# Editing a nanobody against the UPF0235 protein FHS83_001546

The surface this nanobody covers on FHS83_001546, a UPF0235 protein from Alphaproteobacteria, takes in several strands, adjoining loop residues and the C-terminal helix. All structures and binding effects here are computed predictions, not measurements.

Target sequence: MDETVTFHVRLTPKGGRDAVEGWETASDGSRHVKARVRAVPEDGKANAALVQLLAKTLGVPKSAIEIVAGATARLKRIEARGENLRARLEAL

Starting nanobody: QVQLVESGGGLVQAGGSLRLSCAASGRTPDIGAIGWFRQAPGKEREIVGAIDLIIDIEYYADSVRGRVTISRDYAQNTVYLQMNSLKPEDTAVYYCAADVNRRRILYRIASKYAYWGQGTQVTVSS

Structure prediction before any mutation:
Amino acid sequence: MDETVTFHVRLTPKGGRDAVEGWETASDGSRHVKARVRAVPEDGKANAALVQLLAKTLGVPKSAIEIVAGATARLKRIEARGENLRARLEAL
Amino acid sequence: QVQLVESGGGLVQAGGSLRLSCAASGRTPDIGAIGWFRQAPGKEREIVGAIDLIIDIEYYADSVRGRVTISRDYAQNTVYLQMNSLKPEDTAVYYCAADVNRRRILYRIASKYAYWGQGTQVTVSS
Repeated sequence: MDETVTFHVRLTPKGGRDAVEGWETASDGSRHVKARVRAVPEDGKANAALVQLLAKTLGVPKSAIEIVAGATARLKRIEARGENLRARLEAL
Repeated sequence: QVQLVESGGGLVQAGGSLRLSCAASGRTPDIGAIGWFRQAPGKEREIVGAIDLIIDIEYYADSVRGRVTISRDYAQNTVYLQMNSLKPEDTAVYYCAADVNRRRILYRIASKYAYWGQGTQVTVSS
């Protein structure tokens, strides 16, 4: 995989559906992706569901998606590997 | 049209930390991305990392991944490179560069960046 990119996701667990809801600007001007999953937050279930959701959305294997910070926080730092990821992320 | 000035370089012991700053002036709204590059003696200039200023997507070279973080101060038009767990191999002149083309081009290639700072020396001793 030639391209590795990092971005932020704000995750809502127990959110009624698994969905990527687009980009949002925080009050400090920084940008993150909003996402929700049905899974509960406990025992890493929401994180696993998020990885699966992001992999599907970006068209990469689950092994290409990693939560690199914020595993226990709603705002998570995500690393993704694959081709043309910047363009795919911008289109969300 | 865009001017970039790096600062924050210096001498640091291995294992230490350093934060570099890239202050932008001029037509700063035209900047779509900032890249950090470095050049060690006898080596080619190489990408360290980059940030897309439109959606805050970041890229980091494998040699520094997990040890560096790019951040920005929107009010001051400044981008930072926080470097931790520094190694002697990180010794180089560090440059920031600006891409004013809004194409989604690979951030690794120095020739894609139109504007460059003068560089700041980072020296990591054993």

Numbering runs sequentially along each chain, not by an antibody scheme. Each round edits the nanobody and compares the result with the current lead, the best design so far.

## Round 1: I54S

With I54S, affinity for the target will probably increase. The starting design has no reliably predicted pose, whereas the variant does, with the backbone of S54 in CDR2 hydrogen bonding to target R31. Serine may help the loop settle, but a backbone bond shows no need for its hydroxyl. This becomes the current lead.

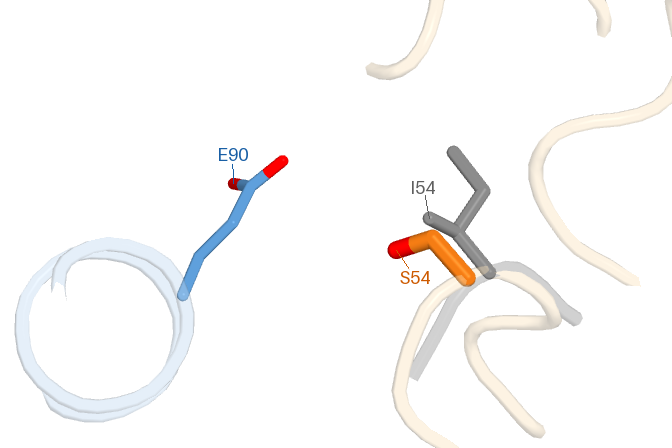
I54S near target E90, with the old side chain gray, the new one orange and target residues blue. Dashes in these pictures mark polar contacts in a single prediction; the text counts only contacts that most of the models share.

## Round 2: D52R

Predicted binding under D52R is severely impaired. D52 in CDR2 just grazes target R86, and with arginine there the complex cannot be placed with confidence. A long positive side chain beside another arginine plausibly brings repulsion and crowding. D52 stays.

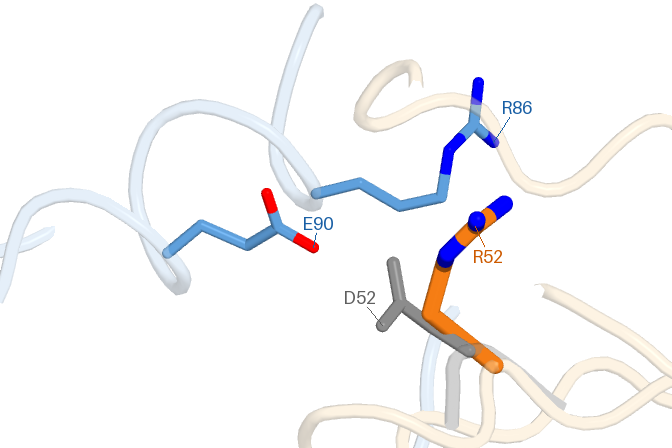
D52R with target R86 and E90.

## Round 3: S54A, Y59D and R108Y

Introducing S54A, Y59D and R108Y sharply lowers predicted affinity. In the current lead, S54 bonds to target R31, Y59 in CDR2 brushes target T4 and R86, and R108 in CDR3 brushes target M1, D2 and E3. The variant has no dependable pose, and no single edit can be blamed. All three are dropped.

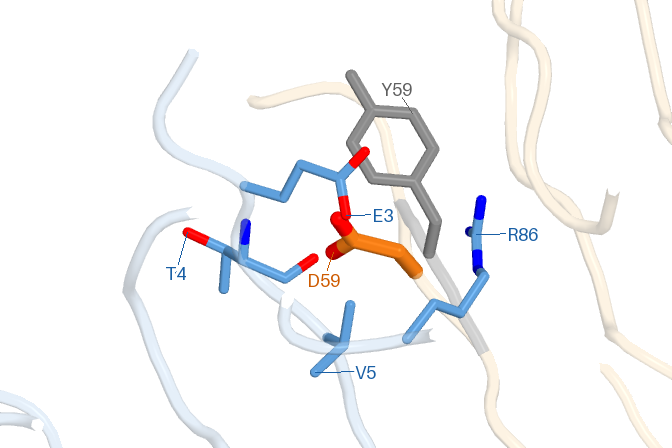
Y59D laid onto the earlier design's pose, with target E3, T4, V5 and R86.

## Round 4: Y107Q

With Y107Q, affinity will probably fall. Y107 in CDR3 has no consistent target contact at this stage, yet glutamine leaves the pose uncertain. The contacts don't explain this, though the ring might support the loop's shape. Tyrosine stays.

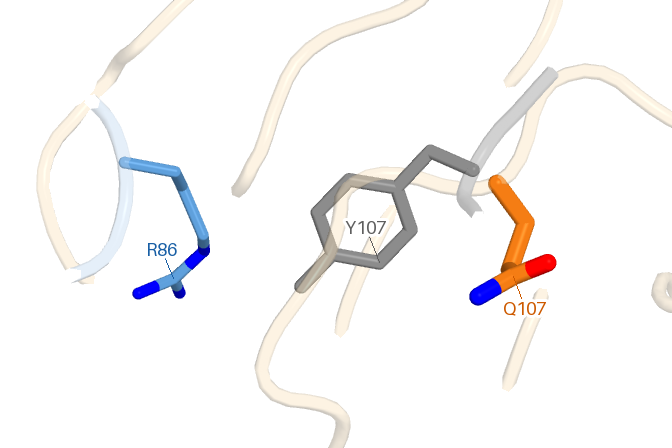
Y107Q beside target R86.

## Round 5: Y59K

Modelled binding is weaker under Y59K. The light touch of Y59 on target T4 and R86 gives way to an unreliable pose. Both charged replacements, including the aspartate in round 3's combination, accompany this loss, so the aromatic ring may matter more than any particular charge. The edit is discarded.

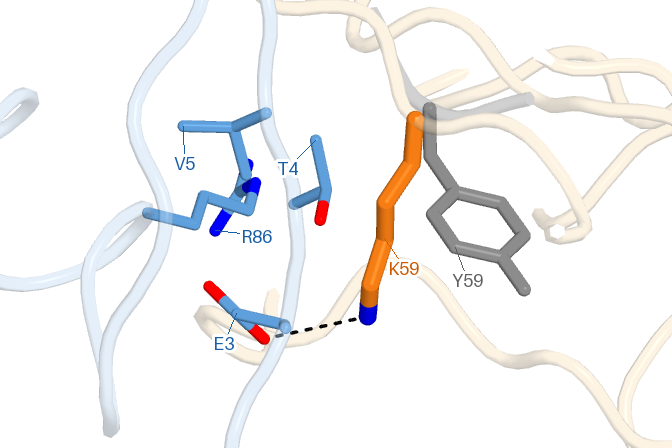
Y59K with target E3, T4, V5 and R86.

## Round 6: V100P and R104E

Introducing V100P and R104E into CDR3 raises predicted affinity. Neither valine nor proline at 100 holds a target contact. R104 makes a backbone hydrogen bond to target R86 and both packs against and salt bridges with target E90, while E104 only skims R86.

The design thus improves while giving up attractive contacts. Proline may stiffen the loop, or glutamate may suit the positive charge nearby, but neither edit is tested alone. Both join the current lead.

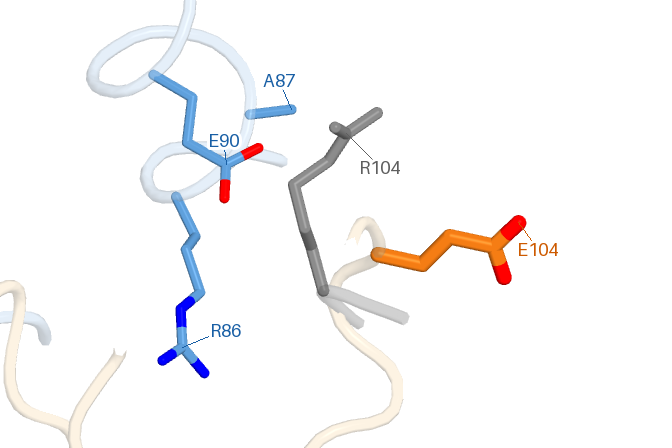
R104E with target R86, A87 and E90.

## Round 7: D56G

With D56G, affinity is likely to decrease. D56 in CDR2 hydrogen bonds to the backbone of target R31 and packs against that residue. Glycine has no side chain for either job and merely brushes target T6. A new hydrogen bond from framework Y74 to the backbone of target G29 apparently fails to compensate, so D56 stays.

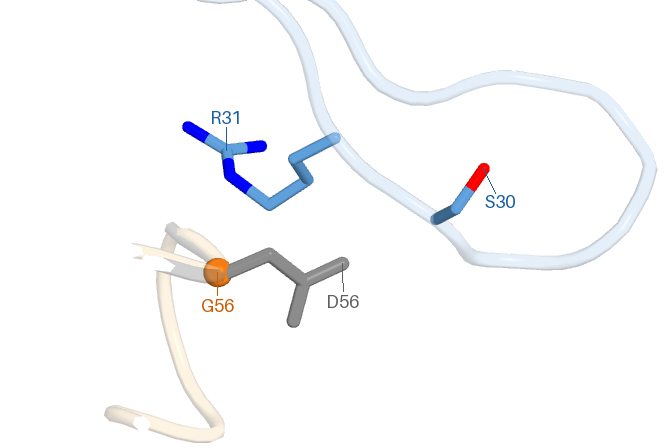
D56G beside target S30 and R31.

## Round 8: S54G, D56L and E104Y

Binding under S54G, D56L and E104Y is predicted to be much worse. Beforehand, S54 and D56 both engage target R31 and E104 lightly touches target R86; afterwards, no trustworthy pose emerges. Leucine cannot make aspartate's side-chain hydrogen bond, and glycine may loosen CDR2, but the effects can't be separated. None is kept.

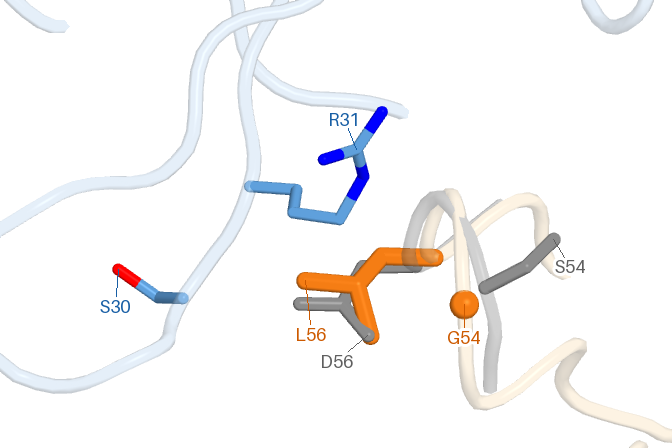
D56L and S54G with target S30 and R31.

## Round 9: R102E

Introducing R102E reduces predicted affinity. This CDR3 position trades a glancing contact with target R86 for one with target E90. Meanwhile, binder Y107 gains a hydrogen bond and R108 a salt bridge, both to target E3. Placing an acid near E90 may cost more than those bonds return, though such faint contact is thin evidence. R102 stays.

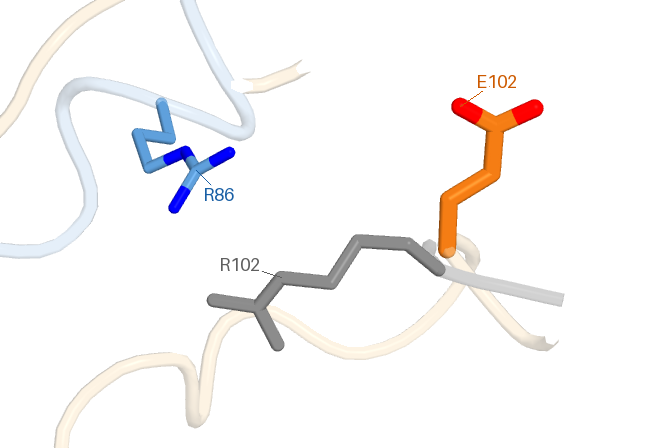
R102E near target R86.

## Round 10: I55L

With I55L, affinity will probably increase substantially. Both residues at this CDR2 position pack against target W23 and E90, and the only reported contact change is that binder D56 stops packing on target R31.

That doesn't account for the gain. My inference is shape: leucine branches one carbon farther from the backbone than isoleucine and may fit better between the tryptophan ring and the helix. L55 enters the current lead.

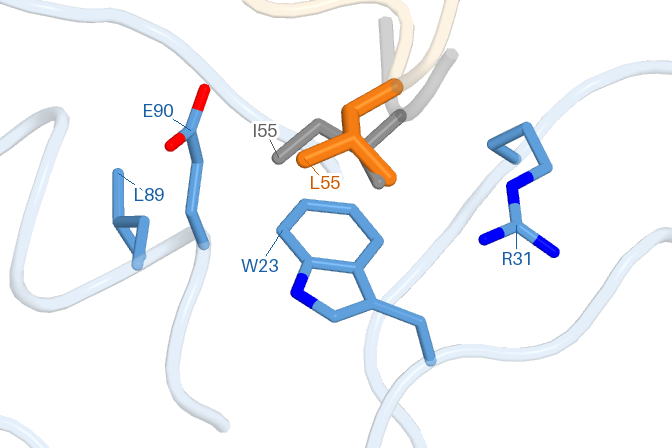
I55L among target W23, R31, L89 and E90.

## Round 11: R108G

Predicted binding is essentially preserved under R108G. Neither arginine nor glycine here holds a lasting target contact, which fits a dispensable side chain. Elsewhere, D56 regains its packing on target R31, and R102 loses a backbone hydrogen bond that it makes to target R86 in the current lead. With no clear gain, R108 stays.

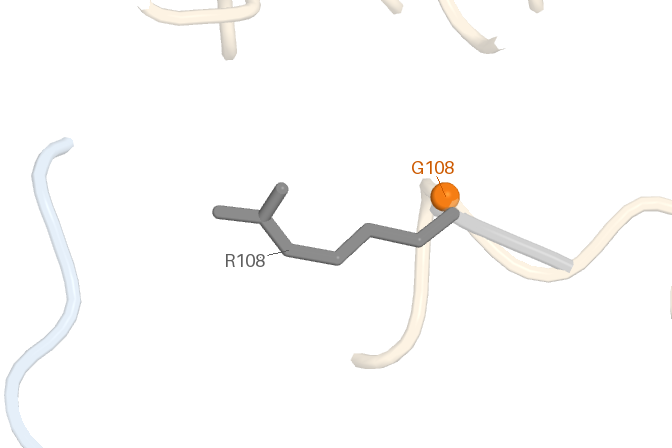
R108G, with no target residue close enough to be drawn.

## Round 12: E58I

Introducing E58I greatly decreases predicted affinity. E58 in CDR2 makes a backbone-to-backbone hydrogen bond with target T6, packs against it, and forms a salt bridge with target R77. Isoleucine retains only the backbone bond, and the R102 bond to target R86 also goes.

Since that last loss is tolerated in round 11, the missing glutamate side chain is the likelier cause. Backbone pairing with the strand appears insufficient by itself, and E58 stays.

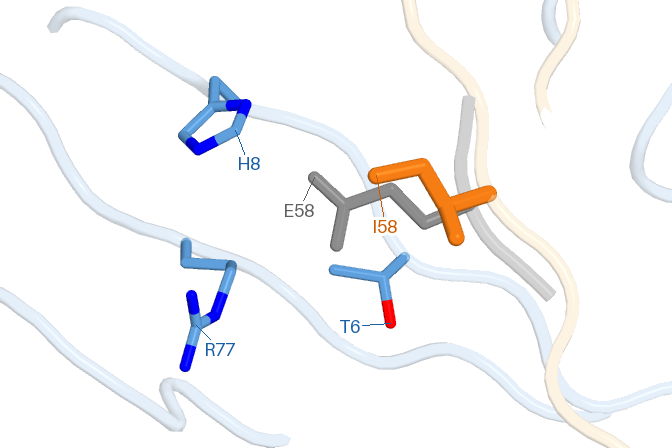
E58I with target T6, H8 and R77.

## Round 13: L53W, S54R and D56G

With L53W, S54R and D56G, affinity will probably stay about level. Position 53 in CDR2 makes no sustained target contact as leucine or tryptophan. R54 lacks serine's backbone bond to target R31 and brings like charges close, while G56 gives up aspartate's bond to R31 and just grazes target T6.

D56G alone is unfavorable in round 7, so either a companion edit offsets it or it costs less in this background. The current lead is unchanged.

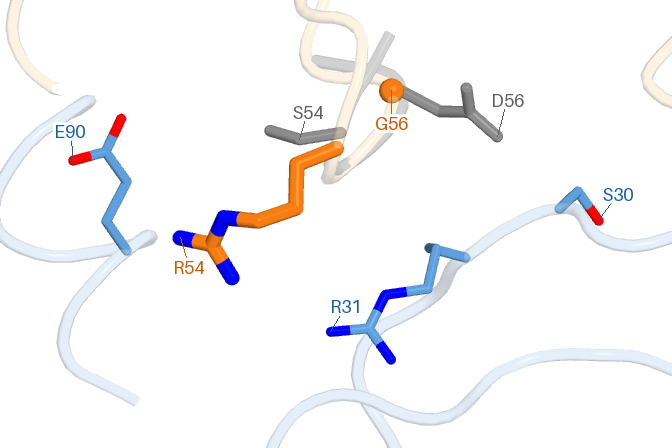
D56G and S54R with target S30, R31 and E90.

## Round 14: D52L, S54R and A110I

Binding under D52L, S54R and A110I is predicted to improve. In the current lead, D52 forms a salt bridge with target R86 but also sits near the like charge of target E90. L52 packs against R86 instead. R54 keeps the backbone bond to target R31, and position 110 in CDR3 has no steady contact either way. D56 again packs on R31, while R102 loses its bond to R86.

A neutral side chain at 52 may avoid both repulsions: aspartate's with E90 and, from round 2, arginine's with R86. No variant isolates D52L, however. All three edits are carried forward.

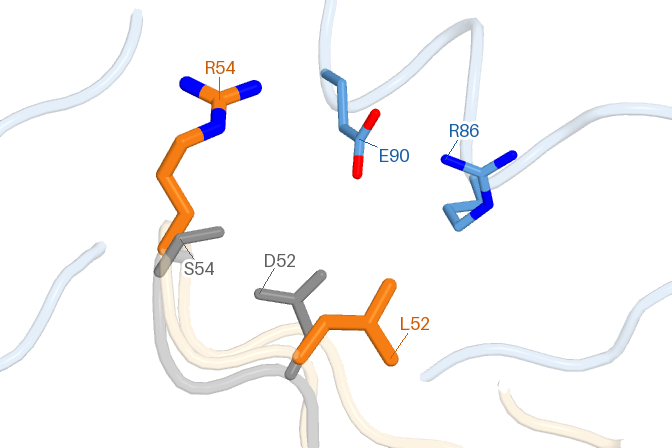
D52L and S54R with target R86 and E90.

## Round 15: I57V

With I57V, affinity is expected to drop. I57 in CDR2 packs against target V5, W23 and L89, a hydrophobic patch between strands and helix. Valine, one carbon shorter, still reaches V5 and L89 but misses W23, and framework R65 stops packing on target T4. The patch seems underfilled, so I57 stays.

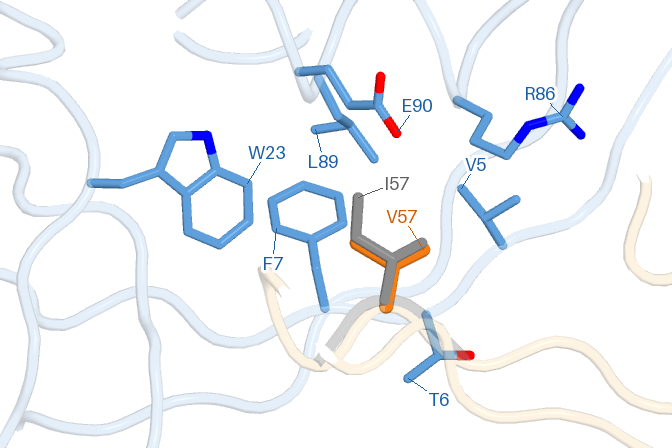
I57V among target V5, T6, F7, W23, R86, L89 and E90.

## Round 16: I57Y

Modelled binding is badly impaired under I57Y. Isoleucine's packing on target V5, W23 and L89 gives way to a complex with no convincing pose. Tyrosine is probably too bulky, and its hydroxyl may be hard to satisfy there. Together with valine, this suggests a narrow size preference. The edit is dropped.

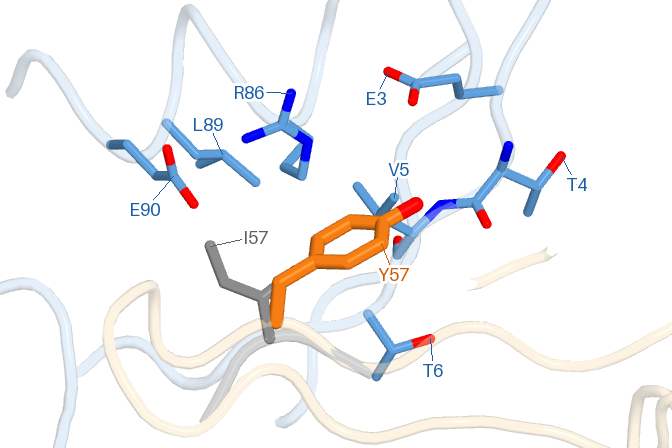
I57Y laid onto the earlier design's pose, with target E3, T4, V5, T6, R86, L89 and E90.

## The best design

The best design is the one from round 14, carrying D52L, I54R, I55L, V100P, R104E and A110I relative to the start. Its predicted binding is far better, and its interface is modelled with confidence.

Final nanobody: QVQLVESGGGLVQAGGSLRLSCAASGRTPDIGAIGWFRQAPGKEREIVGAILLRLDIEYYADSVRGRVTISRDYAQNTVYLQMNSLKPEDTAVYYCAADPNRREILYRIISKYAYWGQGTQVTVSS

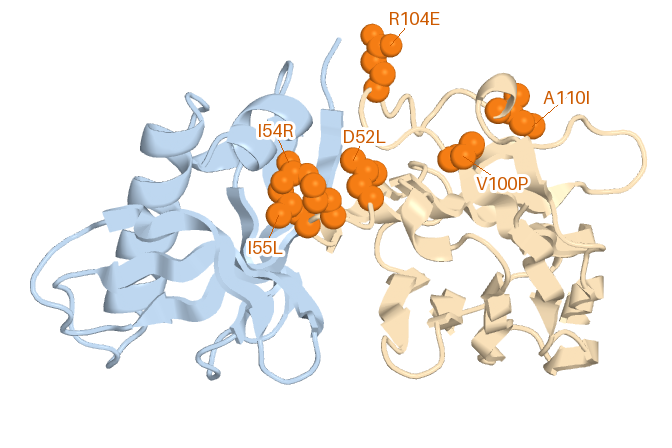
The whole final complex, with the target pale blue, the binder pale orange and side chains that differ from the start as orange spheres.

## What this target wants

The predictions favor an interface carried by CDR2, with closely fitted aliphatic side chains: leucine at 55 against target W23 and E90, and isoleucine at 57 against target V5, W23 and L89. Leucine at 52 on target R86 also looks suitable, though it is tested only in combination.

Around that core, they favor glutamate at 58 for target T6 and R77 and, less firmly, aspartate at 56 for target R31. Position 54 can bond to R31 through its backbone as either serine or arginine.

The framework adds support: Y60 hydrogen bonds to target R77, R65 packs on target T4 and salt bridges with E79 despite nearby R81, and Y74 rests on target G29 and S30. These positions go unedited, so their importance is untested. From CDR3, Y107 hydrogen bonds to target E3 and packs on R86.

The predictions argue against arginine at 52, shrinking or enlarging 57, removing the acid at 58, lysine at 59, glutamate at 102 and glutamine at 107. On this surface they tend to favor good fit and compatible neighboring charges over simply adding polar bonds.